A binder to this site on MJ1331, an acylphosphatase-like protein from Methanocaldococcus jannaschii, must satisfy two kinds of chemistry at once. Helices present leucine and isoleucine side chains that favor burial, while the lysines and carboxylates around them need water or polar partners.

Target sequence: TYELRIYGNVECAEFIDKVESLGKLLDVNGVVYVYKDSVRILANFPNEKKRQLFKEIIKDLEDDGGLIKVERIEERDLNTYIEFPNGLNKIST

Starting nanobody: EVQVVESGGGLVQPGGSLRLSCAASGFTSSFSHAVLGWYRQAPGNQHERVAIISPRGTTDYPDSVKGRFTISRDNAKNTGYLQMNSLKSEDTAVYYCAALFLRESPDPYWGQGTQVTVSS

Modelled complex:
């Protein structure tokens, strides 16, 4: 299971909704939430290629008006497996 | 209103080929920023993703179709394609195109589906 931390102007509901939809398209299971100064994702990926594709697409979520801007994505292998329900789901903190 | 429409399905013999098209219209942003995917559903089964292409052209396939199916896009024509080669009976399904317009809507747009039948 991986943790992704997404930094930038990304804490709006529109960005979070788009991340949820991307998870559905790519069959990514996990949770997405805002914590401190980032959007965080805990998710299972079948392999490194699919994780890199997911990250590539998230960087393209920037809009033309500059209101959503992805500046940096950090990732961490949690070195464990967490089972998630189907889909990438927004949770409240 | 964004629409995606699949075409190119049909009946084909095992070992044959088909090319599916996914035509998009009604969007206000650029098609080049969309994520395109092809999915299929056989009776009694859940949807299976068979191809994905990112805005930058990065592709991904499950092992069941890798080496046989190729997704591509023509951004000038607002169209995605799925080239299906070496078709097998287990490829029989309704094939759906999905488009996620990254700068428009949080929801993907799905077509109505096109039937592909692989039978002798």
């Amino acid at each position: 299971t991986y943790e992704l931390r997404i930094y930038g102007n990304v804490e709006c509901a529109e960005f979070i909704d788009k991340v949820e939809s991307l998870g559905k398209l790519l069959d990514v299971n996990g949770v997405v939430y805002v914590y401190k100064d980032s959007v965080r994702i805990l998710a299972n990926f079948p392999n490194e290629k699919k994780r890199q594709l997911f990250k590539e697409i998230i960087k393209d979520l920037e809009d033309d008006g500059g209101l959503i801007k992805v500046e940096r994505i950090e990732e961490r292998d949690l070195n464990t497996y967490i089972e998630f329900p189907n889909g990438l789901n927004k949770i409240s903190t | 209103e964004v629409q995606v429409v699949e075409s190119g399905g049909g009946l084909v013999q095992p070992g044959g080929s088909l090319r599916l098209s996914c035509a998009a219209s009604g969007f206000t942003s650029s098609f080049s920023h969309a994520v395109l995917g092809w999915y299929r559903q056989a009776p009694g089964n859940q949807h299976e993703r068979v191809a994905i292409i990112s805005p930058r052209g990065t592709t991904d396939y499950p092992d069941s179709v890798k080496g046989r199916f190729t997704i591509s896009r023509d951004n000038a024509k607002n169209t995605g394609y799925l080239q299906m080669n070496s078709l097998k009976s287990e490829d029989t399904a309704v094939y759906y195109c999905a488009a996620l317009f990254l700068r428009e809507s949080p929801d993907p747009y799905w077509g109505q589906g096109t039937q592909v039948t692989v039978s002798s």

All structures and binding changes here are a model's predictions, not measurements. Residues are numbered sequentially along each chain, not by an antibody scheme. Each mutant is built on and compared with the current lead, initially the starting nanobody.

## Position 100

Mutating Leu100 to Trp in CDR3 leaves predicted binding about the same. Leucine already rests against target Ser21, Leu22 and Leu25. The larger indole also reaches target Lys18 and Leu61, but the wider coverage brings no clear benefit.

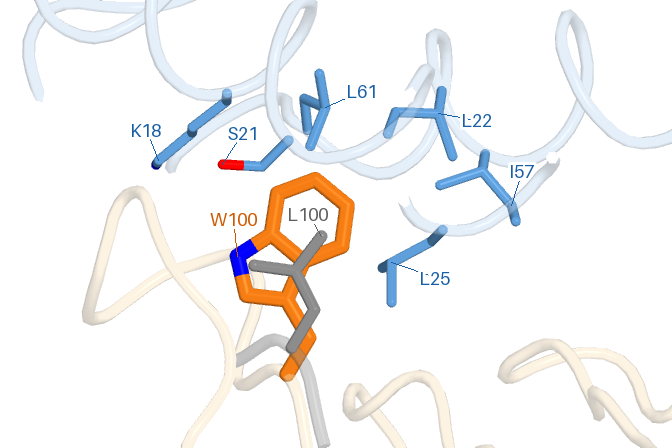
Leu100 to Trp beside target Lys18, Leu25 and Leu61, with the old side chain gray, the new one orange and target residues blue. Dashes in these pictures mark polar contacts in a single prediction; a bond that most other predictions lack is treated as absent in the text.

## Positions 102, 103 and 106

Leu102 to Tyr, Arg103 to His and Pro106 to Ser together rank level with the current lead. Tyrosine keeps target Leu61 but exchanges packing on Ile57 and Asp60 for Lys18, which the serine no longer touches. Histidine replaces the salt bridge to target Asp64 with a hydrogen bond and also bonds to Glu62 and Asp63, which may compensate.

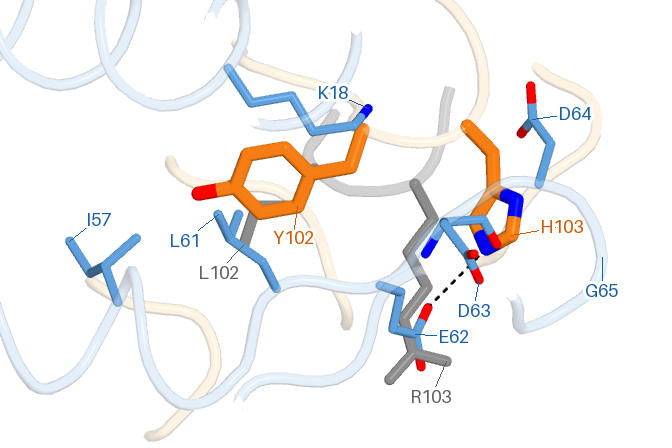
Arg103 to His and Leu102 to Tyr near target Lys18, Leu61, Glu62 and Asp64.

## Position 102

Leu102 to Trp makes little difference to the ranking. Like tyrosine, the indole lies against target Lys18 and Leu61, leaving Ile57 and Asp60. The backbone hydrogen bond to target Lys18 survives, perhaps explaining the tolerance, since it needs no particular side chain.

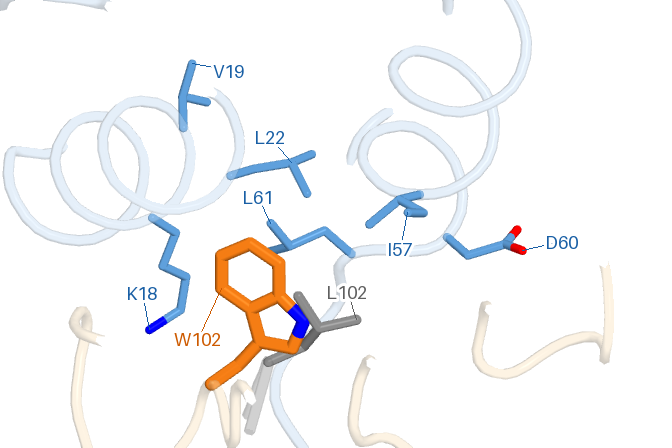
Leu102 to Trp among target Lys18, Ile57, Asp60 and Leu61.

## Positions 54, 100 and 103

The combination of Ser54 to His, Leu100 to Met and Arg103 to Asn is predicted to diminish binding. Histidine hydrogen-bonds to target Asp60 instead of Glu56, and methionine adds contact with target Lys18. Asparagine loses the salt bridge to target Asp64, and another, between binder Asp60 and target Lys50, also disappears. Lost charge pairing is a plausible cause, though no single mutation can be blamed.

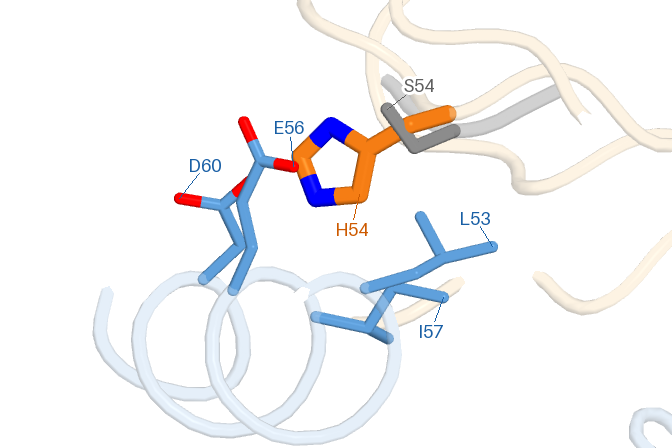
Ser54 to His beside target Leu53, Glu56, Ile57 and Asp60.

## Positions 56, 102 and 106

With Arg56 to Gln, Leu102 to Tyr and Pro106 to Ser, predicted binding holds steady. Glutamine still touches target Glu56 but gives up the salt bridge to target Asp60, suggesting that this pair is dispensable. Both CDR3 positions retain their backbone hydrogen bonds, to target Lys18 and Ser21.

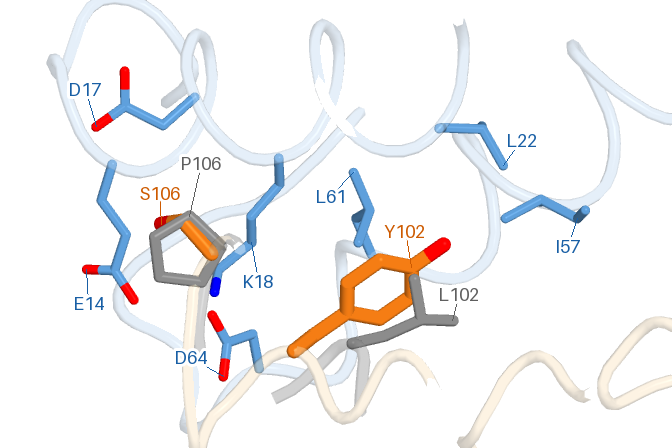
Leu102 to Tyr and Pro106 to Ser near target Asp17, Lys18, Ile57 and Leu61.

## Positions 56, 61 and 107

A mutant carrying Arg56 to Asn, Tyr61 to Trp and Asp107 to Gln ranks alongside the current lead. The bridge to target Asp60 is again lost, with asparagine hydrogen-bonding to target Glu56 instead. Before and after mutation, binder position 61 has no lasting contact and position 107 only grazes target Ser21.

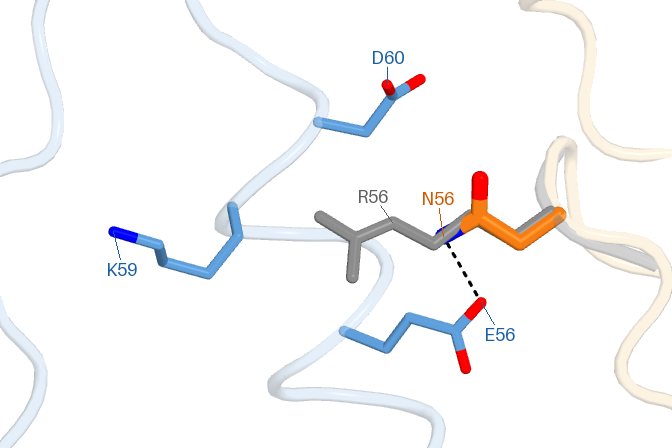
Arg56 to Asn near target Glu56, Lys59 and Asp60.

## Position 52

Ile52 to Tyr, in CDR2, ranks far worse. Isoleucine sits against target Leu26, whereas the mutant cannot be placed reliably on the target. A long ring with a polar tip probably fits this aliphatic contact poorly.

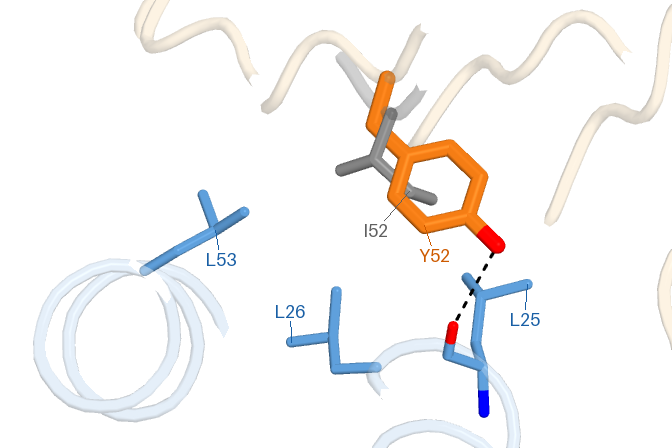
Ile52 to Tyr with target Leu25, Leu26 and Leu53.

## Positions 35, 102 and 106

Val35 to Tyr, Leu102 to Met and Pro106 to Asn are predicted to diminish binding sharply. No dependable complex emerges, so the new contacts are unknown. Because positions 102 and 106 tolerate other replacements, suspicion falls on crowding where the small Val35 of CDR1 meets target Ile57, but that mutation is not tested alone.

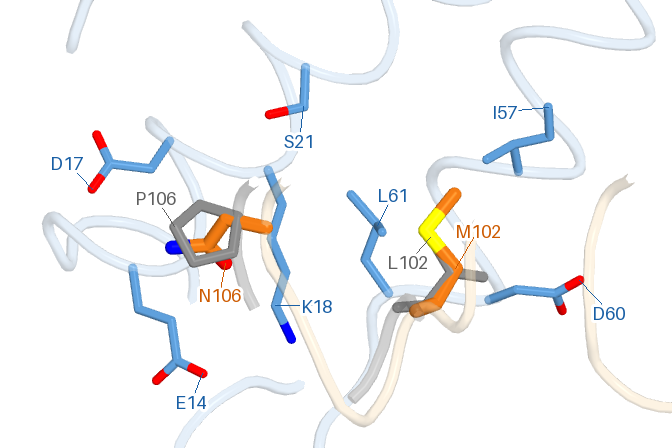
Leu102 to Met and Pro106 to Asn with target Asp17, Lys18, Ser21 and Leu61.

## Positions 54, 60 and 102

Combining Ser54 to Trp, Asp60 to Tyr and Leu102 to Met gives a far worse ranking, and the binding geometry becomes uncertain. In the current lead, binder Ser54 hydrogen-bonds to target Glu56 and binder Asp60 pairs with target Lys50. Bulky aromatics could disrupt both, although methionine, shared with the previous mutant, may also contribute.

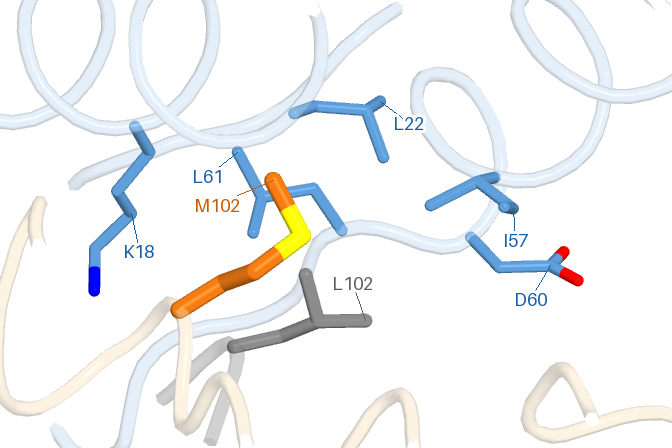
Leu102 to Met with target Lys18, Ile57, Asp60 and Leu61.

## Positions 29, 100 and 108

Together, Ser29 to His, Leu100 to Trp and Pro108 to Ile are predicted to boost binding, and this mutant becomes the current lead. Histidine hydrogen-bonds to target Asp64, where serine has no stable partner. Isoleucine extends proline's contact with target Leu25 to Ser21, and tryptophan again adds target Lys18 and Leu61. Since tryptophan alone is neutral, the gain probably involves one or both of the other mutations.

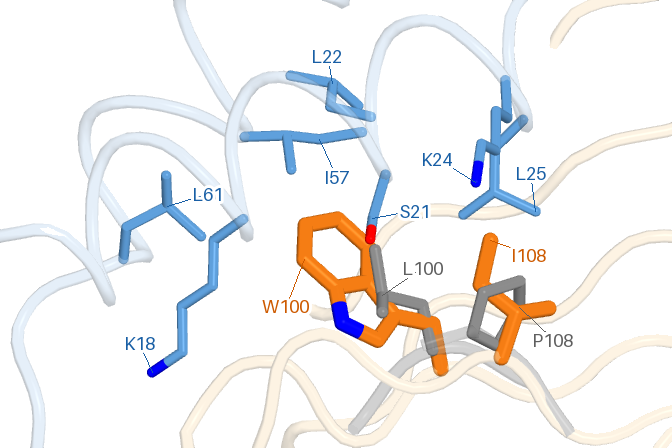
Leu100 to Trp and Pro108 to Ile near target Ser21, Leu22, Lys24 and Leu25.

## Positions 35, 56 and 58

Val35 to Phe, Arg56 to Asn and Thr58 to Tyr rank much worse than the new lead. Phenylalanine adds target Leu22 and Leu26 to valine's contacts, tyrosine spreads onto target Lys49 and Lys50, and asparagine trades the salt bridge for a hydrogen bond to target Glu56. However, binder positions 54 and 58 lose their hydrogen bonds to Glu56, as does binder Tyr39 to the target's Leu25 backbone. The rings seem to gain packing at the expense of polar fit.

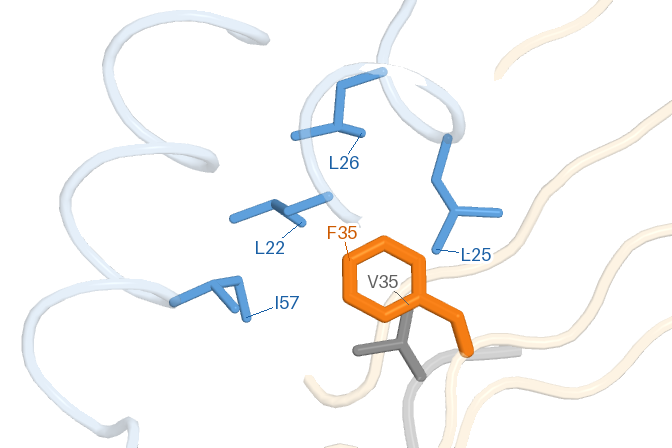
Val35 to Phe among target Leu22, Leu25, Leu26 and Ile57.

## Position 103

Changing Arg103 to Gly is predicted to diminish binding. The salt bridge to target Asp64 gives way to a hydrogen bond between backbones. As histidine is tolerated in an earlier combination, this acidic loop appears to favor a side chain offering either positive charge or several hydrogen bonds.

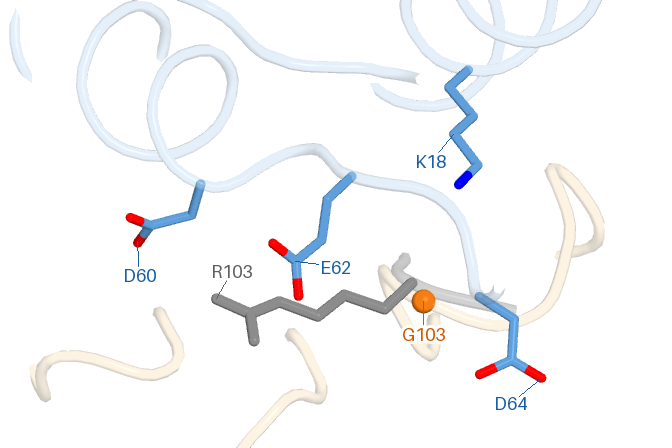
Arg103 to Gly near target Asp60, Glu62 and Asp64.

## Position 100 revisited

Reverting Trp100 to Leu ranks slightly better and is carried forward with His29 and Ile108. Leucine gives up target Lys18 and Leu61, while binder Tyr39 regains its packing against target Leu25 and binder Leu102 against target Ile57. In this background, the smaller residue may let its neighbors settle more closely.

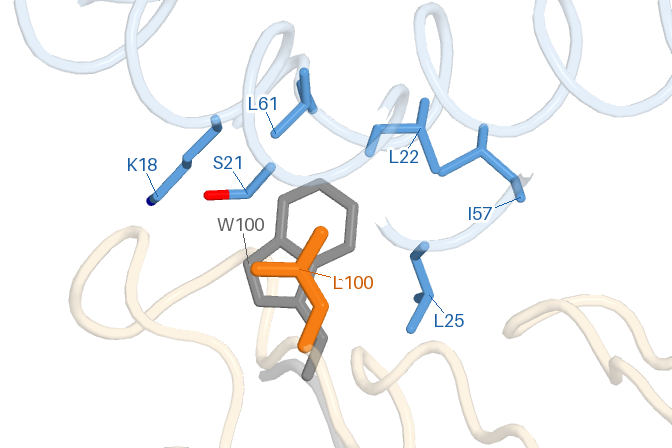
Trp100 to Leu beside target Lys18, Ser21, Leu22, Leu25 and Leu61.

## Positions 101, 104 and 105

Phe101 to Asn, Glu104 to Asp and Ser105 to Gly give a predicted boost in binding, and all three enter the current lead. Position 104 keeps its backbone hydrogen bond to target Lys18, position 105 still skims that lysine, and position 101 loses its marginal contact with it. These contacts do not explain the gain; altered CDR3 conformational preferences are one possibility.

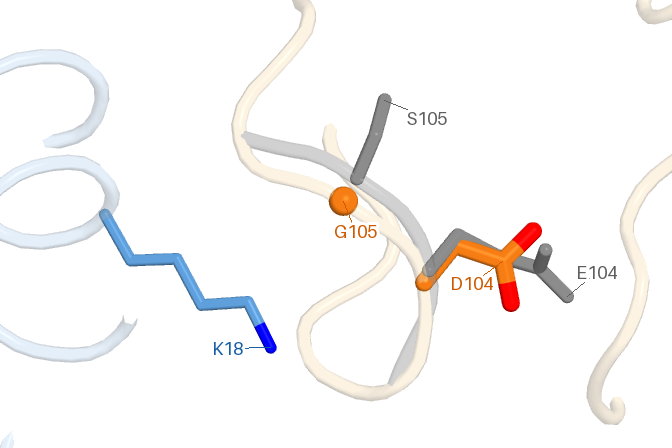
Glu104 to Asp and Ser105 to Gly beside target Lys18.

## Position 59

Thr59 to Glu leaves the ranking essentially unchanged and is not retained. The backbone hydrogen bond to target Lys49 fades to a glancing contact, and no salt bridge forms despite the complementary charges.

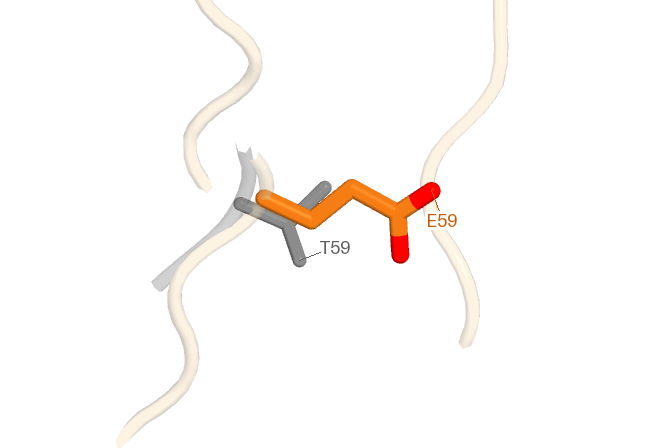
Thr59 to Glu, with no target residue near enough to be drawn.

## What the site favors

The best design carries Ser29 to His, Phe101 to Asn, Glu104 to Asp, Ser105 to Gly and Pro108 to Ile. It ranks far better than the start, with a confidently predicted interface.

Final sequence: EVQVVESGGGLVQPGGSLRLSCAASGFTHSFSHAVLGWYRQAPGNQHERVAIISPRGTTDYPDSVKGRFTISRDNAKNTGYLQMNSLKSEDTAVYYCAALNLRDGPDIYWGQGTQVTVSS

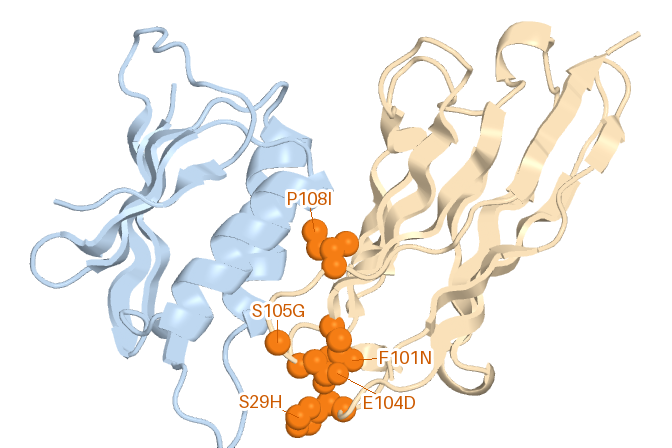
The final complex, with the target pale blue, the binder pale orange and side chains that differ from the start as orange spheres.

The predictions favor an aliphatic center, with binder Val35, Ile52, Leu100, Leu102 and Ile108 covering target Leu25, Leu26, Ile57 and Leu61. Positions 100 and 102 accept aromatic rings without clear benefit.

Around this center they favor matched polar groups. Binder Ser54 and Thr58 offer small hydroxyl side chains to target Glu56, and binder Tyr39 bonds to the target's Leu25 backbone. Binder Arg49, Asp60 and Arg103 pair with target Asp27, Lys50 and the acidic loop, where the final partner is Asp63. The CDR3 backbone holds target Lys18 and Ser21, with binder Asn101, Asp104 and Gly105 favored as a group. Binder His29 has no steady contact in the final model, so its role is uncertain.

The predictions argue against tyrosine at binder position 52 and against removing the side chain at 103. Less directly, since the evidence comes from combined mutations, they also disfavor bulky aromatics at binder positions 35, 54, 58 and 60.